Nanobody substitutions against a DUF1971 domain

A tryptophan on one of the target's strands is the landmark of this site, which also includes leucines, a phenylalanine and acidic loops. The target is a DUF1971 domain-containing protein from Alphaproteobacteria. All structures and binding effects here come from computation, not measurement.

Target: MLNTFPNNLVRYSETSVFNEDTVPEGLQRNHKTKPGVWAKAVVTRGSIDYILEDTPEDVLRVDAGNFALIEPEVPHHVRVTGEVTFQLEFYRAQNT

Starting nanobody: EVQLVESGGGLVQAGGSLRLSCVASGITFRLRLNAWYRQPPGNERDWVATIGVRYINYADSVKGRFTVSRDNAKNTLYLQMNSLEPEDTATYYCWDHQRDIWGQGTLVTVSS

Co-folded model of the target and the binder:
């Protein structure tokens, strides 16, 4: 029986908290997570844009109190246009 | 107010098919992770299927018979259930990962 995914995701790491001045340039260019690695971009002040490279016209704006869910190996980038506070949390499936 | 509303359940004979719908209000489904769960009578809620941007996965017991899909223009999540068996009898629930919210459920009864 397959696990109850995504209920099997466990947090194993996170970044420091970023603001508009400290957000890494790498997040703002095309990149992707490793195989099996999920992430949440959790916003606590301001907003970010979450943009898929496959459909760059389809922009998800993520406001404070919300997050973007980043699926494994999906090419994307974050765009910051103003004041922001956010952090990435990293998740992987628990072994079965 | 954020709501998920399931529909399409009913009584069907074994071997039959049903399509369940889940309509969202107060949120849009695009770019989210959503799932179907089911709760058989007197049992725990079990995972059925999950759909994201690229991610799609199914419980072993439904692979090849059930298909999850999403129509972002209609803000609707679907579950196509084919080759139904009596063991598929359950209340089926729609779930949104980001808000961690559930619909009220729709009952599927599969008779032999």
């Amino acid at each position: 029986m397959l696990n109850t995914f995504p209920n099997n995701l466990v947090r194993y790491s996170e970044t420091s908290v970023f603001n508009e001045d400290t957000v890494p340039e790498g997040l703002q260019r095309n990149h992707k997570t490793k195989p099996g690695v999920w992430a949440k971009a959790v916003v606590t002040r301001g907003s970010i844009d979450y943009i898929l490279e496959d459909t760059p016209e389809d922009v998800l704006r993520v406001d404070a109190g919300n997050f973007a869910l980043i699926e494994p190996e999906v090419p994307h980038h974050v765009r910051v246009t103003g004041e922001v506070t956010f952090q990435l949390e990293f998740y992987r499936a628990q072994n079965t | 107010e954020v709501q998920l509303v399931e529909s399409g359940g009913g009584l069907v004979q074994a071997g039959g098919s049903l399509r369940l719908s889940c309509v969202a209000s107060g949120i849009t489904f695009r770019l989210r992770l959503n799932a179907w769960y089911r709760q058989p009578p007197g049992n725990e809620r079990d995972w059925v299927a999950t759909i994201g941007v690229r991610y799609i996965n199914y419980a072993d017991s439904v692979k090849g018979r059930f298909t999850v899909s999403r129509d972002n223009a209609k803000n609707t999540l679907y579950l196509q259930m084919n080759s139904l068996e009596p063991e598929d009898t359950a209340t089926y629930y729609c779930w949104d990962h980001q808000r961690d919210i559930w619909g009220q459920g729709t009952l599927v009864t599969v008779s032999s």

Numbering is sequential along each chain, not an antibody scheme. The binder's CDR1 lies by the target's Trp38, Leu52 and Leu60, CDR2 by Phe5 and Glu71, and CDR3 by Phe67 and Leu69. Substitutions are always in the binder, and each variant builds on the best design so far.

The first variant has isoleucine in place of Leu31, which packs against target Leu52 and Leu60, and asparagine in place of Gly52, which grazes Glu71. It shows greatly reduced predicted binding, with no reliable pose. Either branching near the backbone at 31 or added bulk at 52 could be responsible.

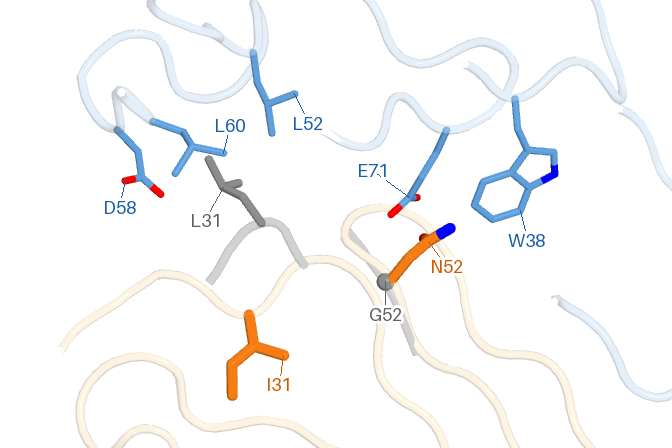
Ile31 and Asn52 overlaid near target Leu52, Leu60 and Glu71, with old side chains gray, new ones orange and target residues blue. These views use one predicted model apiece and draw its polar contacts as dashes; the text goes by what most predictions agree on, which may be fewer bonds.

Next is tyrosine in place of His97, which rests on target Phe67 and Leu69, with asparagine in place of Gln98, which touches Phe67 and hydrogen-bonds to its backbone. According to the prediction, the pair makes the binder better at holding the target, and both are kept. Tyr97 adds packing and a hydrogen bond with Lys40, while Asn98 retains only the packing. Tyrosine's longer reach may explain the gain.

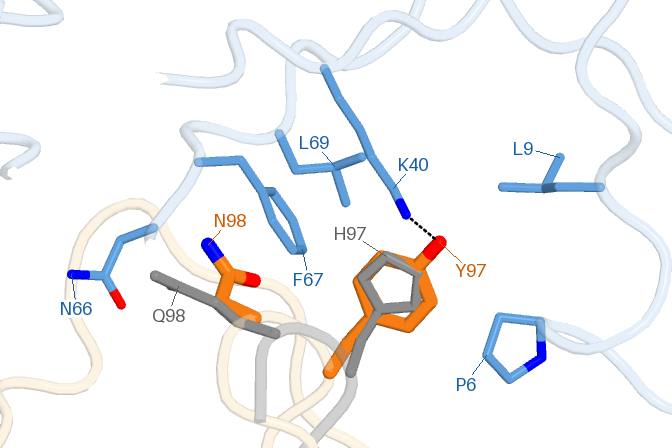
Tyr97 and Asn98 beside target Lys40, Phe67 and Leu69.

Glutamate in place of Gly52, near target Glu71, comes with methionine in place of Arg99, which hydrogen-bonds to Asn66. This likely makes a much looser binder, and no convincing pose emerges. Crowding or repulsion beside Glu71 is plausible, though the lost arginine could contribute.

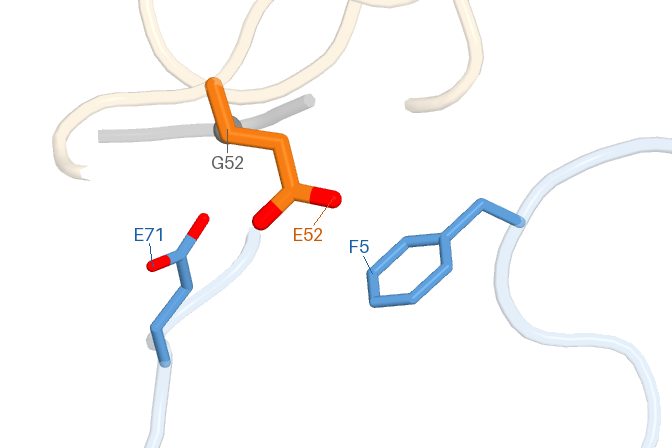
Glu52 with target Phe5 and Glu71.

Now take glycine in place of Leu31, which covers target Leu52, Asp58 and Leu60, and arginine in place of Asn98, which leans on Phe67. The pair seems very unfavorable to predicted binding. Arg98 hydrogen-bonds to the Phe67 backbone, but Gly31 has no lasting contact and the binder shifts. Uncovering the two target leucines is probably costly.

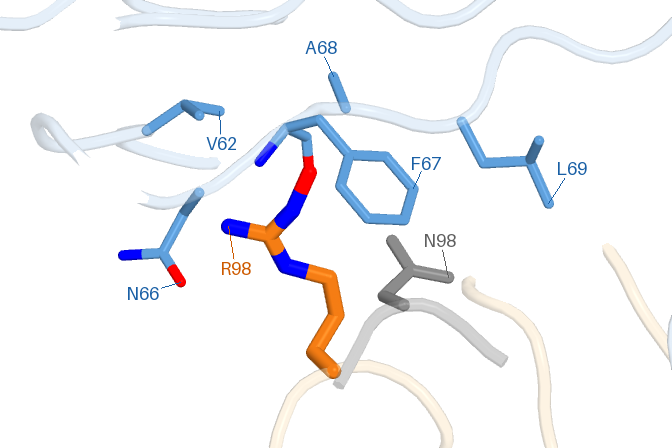
Arg98 near target Asn66, Phe67 and Leu69.

Another variant has tyrosine in place of Leu31, on that same patch, and phenylalanine in place of Tyr97, the partner of target Lys40, Phe67 and Leu69. It shows essentially unchanged predicted binding and is not kept. Tyr31 preserves the packing and adds hydrogen bonds to Asp58, while Phe97 loses the Lys40 hydrogen bond and the Phe67 contact. Gains and losses may cancel.

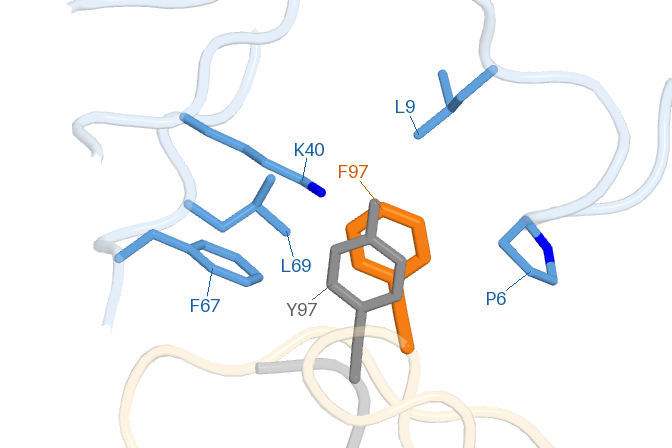
Phe97 among target Lys40, Phe67 and Leu69.

Isoleucine in place of Thr50, which touches target Phe5, is paired with histidine in place of Tyr97, which bonds to Lys40. According to the prediction, this makes the binder worse at holding the target. Ile50 meets Pro6 instead, His97 contacts Phe5 but misses Lys40, and the binder's Trp47 and Tyr55 leave Phe5. This fits a benefit from reaching Lys40, without proving it.

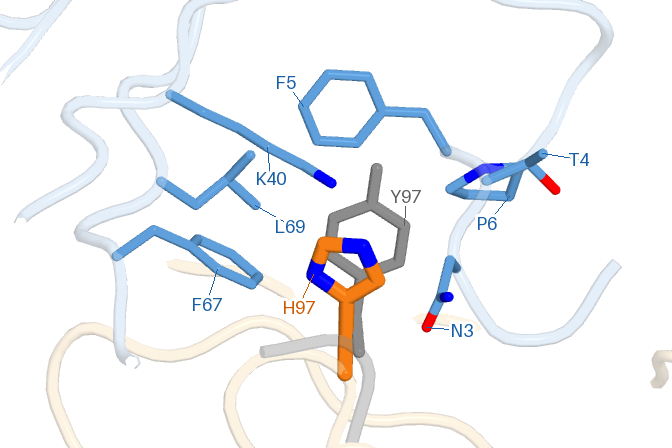
His97 with target Phe5, Lys40, Phe67 and Leu69.

Then comes tyrosine in place of Arg30, which forms a salt bridge with target Asp58, and glycine in place of Asn98, which sits on Phe67. The result is likely a looser binder. The pose moves, Tyr30 lies against target Thr55, and Gly98 only brushes Leu60. Losing anchors on both CDR1 and CDR3 may let the binder slide.

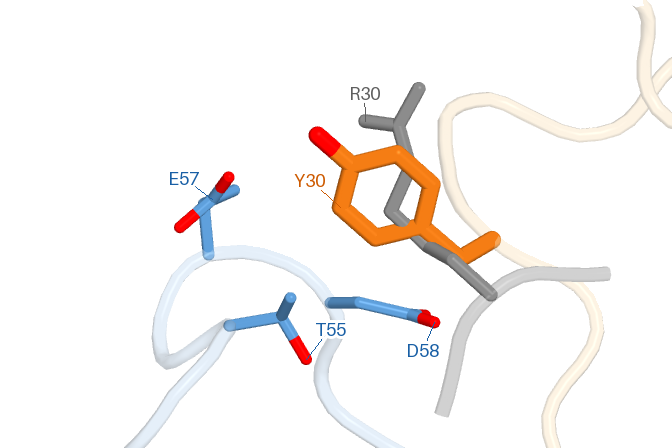
Tyr30 in an overlay with target Thr55, Glu57 and Asp58.

Proline goes in place of both Leu33, which packs against target Trp38 and Leu69, and Arg54, which pairs with Asp54, touches Val74 and hydrogen-bonds to Glu71 and the Glu73 backbone. This seems highly unfavorable to modelled binding, leaving no credible pose. Proline restricts the backbone and lacks an amide hydrogen, so either loop could be disrupted.

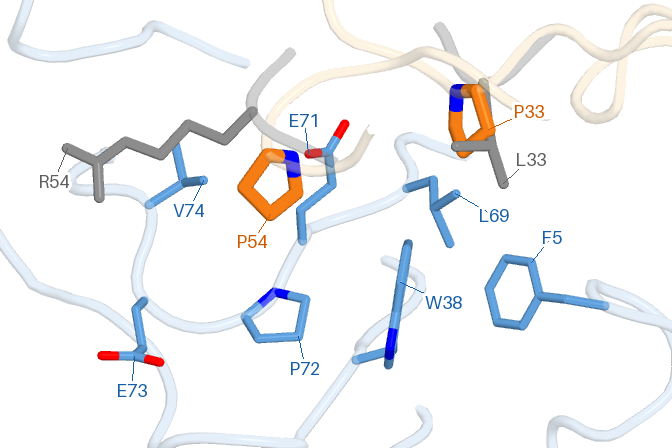
Pro33 and Pro54 overlaid near target Trp38, Leu69, Glu71 and Val74.

The next variant has aspartate in place of both Val53, which contacts target Leu52 and Glu71, and Arg99, the partner of Asn66. It shows sharply reduced predicted binding and no dependable pose. A carboxylate between a leucine and a glutamate is probably a poor match, and the added negative charge may clash with this acidic site.

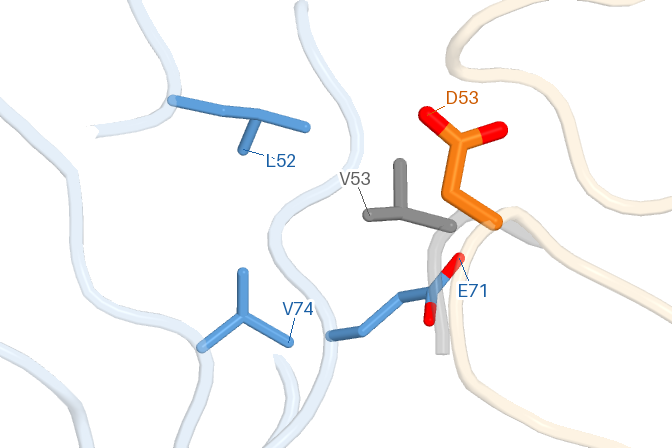
Asp53 with target Leu52, Glu71 and Val74.

Threonine in place of Arg32, which skims target Glu71, accompanies leucine in place of Val53, again at Leu52 and Glu71. According to the prediction, the binder is no better or worse at holding the target, so neither is kept. Thr32 makes no steady contact. Leu53 keeps the Leu52 packing and its backbone hydrogen bond to Glu71 and reaches Val74, suggesting room for either hydrophobic residue.

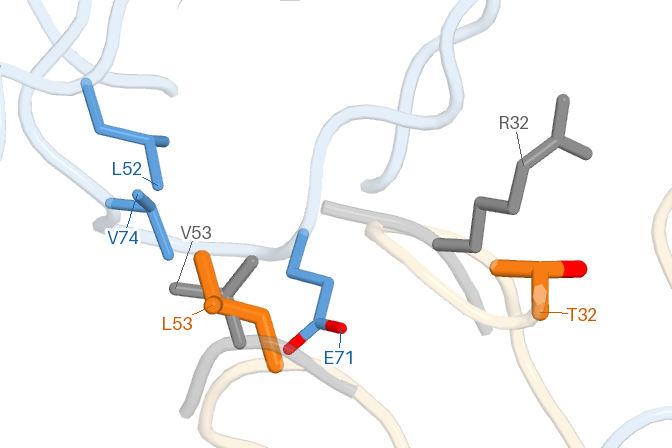
Leu53 and Thr32 near target Leu52, Glu71 and Val74.

Proline in place of Leu33, on target Trp38 and Leu69, returns with glutamate in place of Tyr55, which packs against Phe5 and Trp38 and bonds through its backbone to Glu71. This likely gives a far looser binder, without a trustworthy pose. Both substitutions remove side chains that cover Trp38, a possible cause.

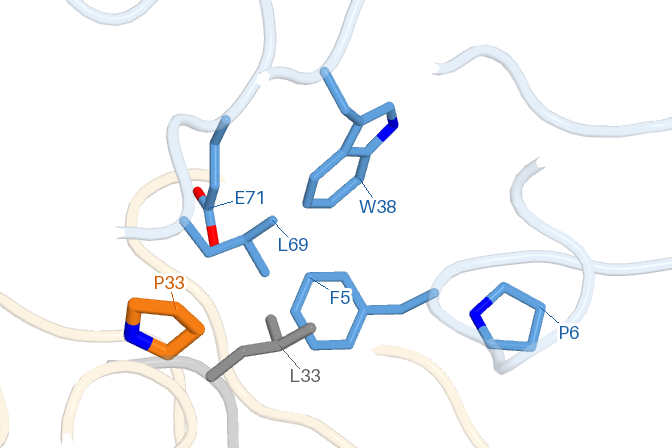
Pro33 near target Pro6, Trp38 and Leu69.

Consider phenylalanine in place of Leu31, over target Leu52, Asp58 and Leu60, with asparagine in place of Asp100, which has no steady contact. The pair seems favorable to predicted binding and is carried forward. Phe31 keeps those partners and adds target Tyr50, so the ring probably fills the patch more fully. Asn100 still makes no lasting contact, though removing a negative charge could help.

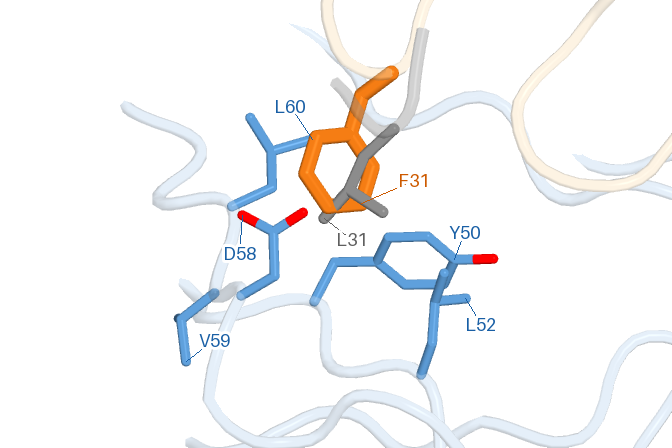
Phe31 among target Tyr50, Leu52, Asp58 and Leu60.

Serine in place of Phe31, on that patch, comes with aspartate in place of Asn98, on target Phe67. The variant shows much weaker predicted binding. Ser31 hardly reaches Leu52, Asp98 hardly reaches Phe67, and the binder shifts, pulling its Tyr97 off Lys40. As with glycine, a small residue at 31 appears unable to cover the patch.

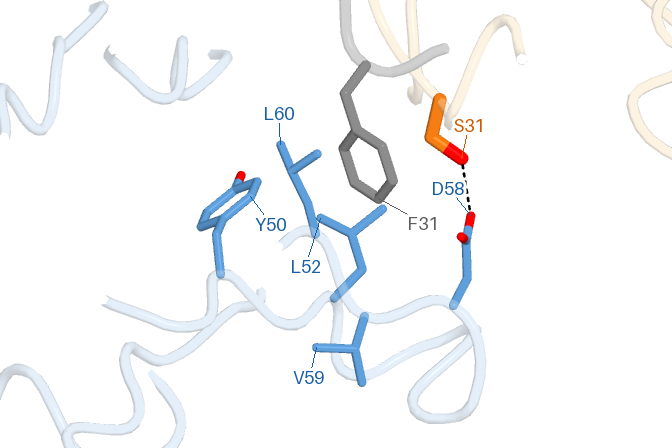
Ser31 with target Tyr50, Leu52 and Leu60.

Next is methionine in place of Arg30, which binds target Asp58 and the Val59 backbone, and tryptophan in place of Phe31, which spans Tyr50 to Leu60. According to the prediction, this makes the binder far worse at holding the target. Met30 merely touches Asp58, Trp31 finds no stable contact, and the shifted binder also loses its salt bridge to Asp54. Tryptophan may be too large, or the missing arginine may unseat the loop.

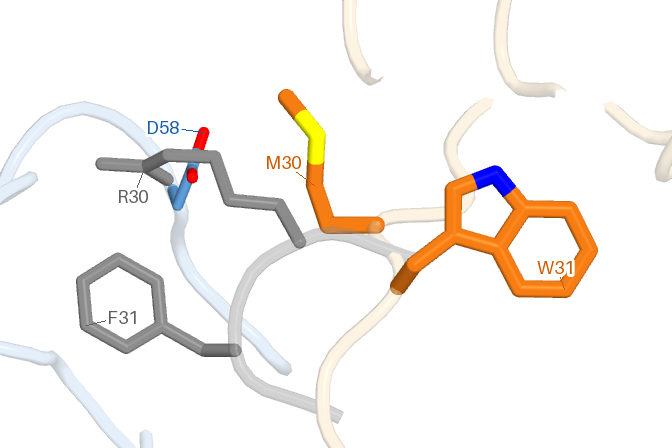
Met30 and Trp31 in an overlay with target Asp58.

Valine in place of Thr50, now only grazing target Phe5 and Pro6, is combined with arginine in place of Gly52, near Glu71. This likely makes a much looser binder, with no reliable pose. Neutral, negative and positive side chains at 52 have all fared this way, hinting at a lack of space, although each came with another substitution.

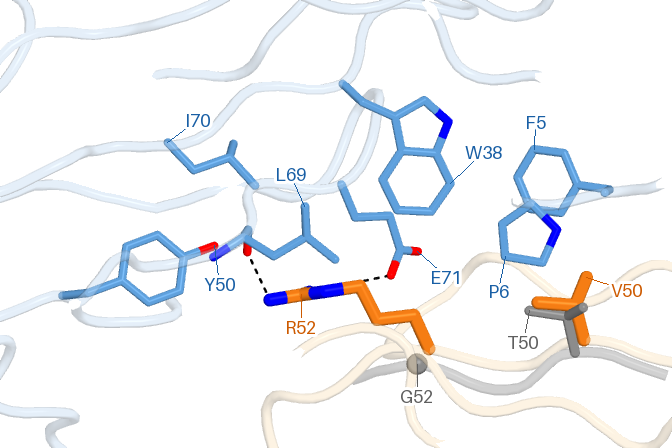
Val50 and Arg52 near target Phe5, Pro6, Trp38 and Glu71.

Phenylalanine in place of Thr50, at the edge of target Phe5 and Pro6, comes with lysine in place of Arg99, which by now has no steady contact. The pair seems favorable to predicted binding, and both are kept. Phe50 packs against Phe5, Pro6 and Asn7, and the binder's Tyr55 takes over from its Trp95 on Pro6. Lys99 makes no lasting contact, so the ring's broad coverage is the likelier explanation.

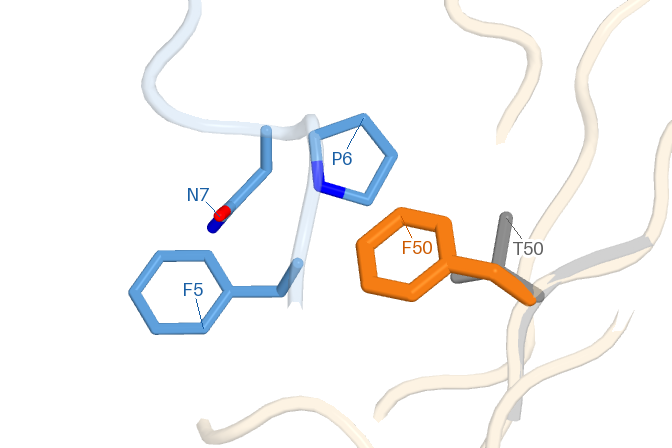
Phe50 against target Phe5, Pro6 and Asn7.

That variant is the best overall, predicted to bind far better than the start and with a confidently modelled interface. It carries Phe31, Phe50, Tyr97, Asn98, Lys99 and Asn100.

Final nanobody: EVQLVESGGGLVQAGGSLRLSCVASGITFRFRLNAWYRQPPGNERDWVAFIGVRYINYADSVKGRFTVSRDNAKNTLYLQMNSLEPEDTATYYCWDYNKNIWGQGTLVTVSS

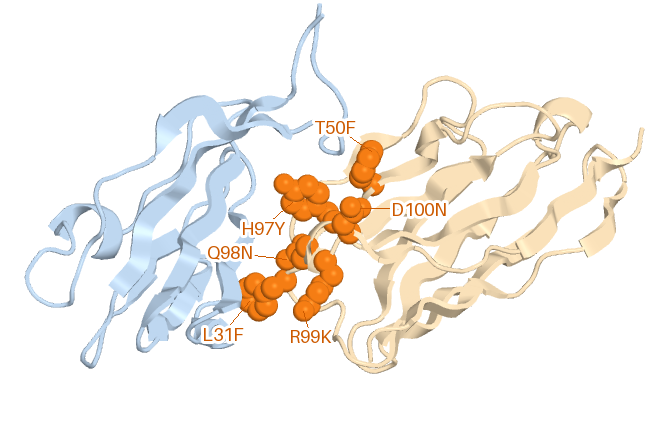
The final complex, target pale blue and binder pale orange, with side chains that differ from the start as orange spheres.

For this target, the predictions favor three aromatic side chains on the binder: phenylalanine at 31 over target Tyr50, Leu52 and Leu60, phenylalanine at 50 along Phe5 to Asn7, and tyrosine at 97. In the final model that tyrosine packs against Leu9, Lys40 and Leu69 without its earlier hydrogen bond. They also favor keeping the binder's Leu33 and Tyr55 on target Trp38, a medium hydrophobic residue at 53, and arginines at 30 and 54 opposite target Asp58 and Asp54.

They disfavor anything larger than glycine at binder position 52, very small residues or tryptophan at 31, proline at 33 or 54, and acidic residues in CDR2. Since every substitution came with a partner, these preferences are inferences from pairs.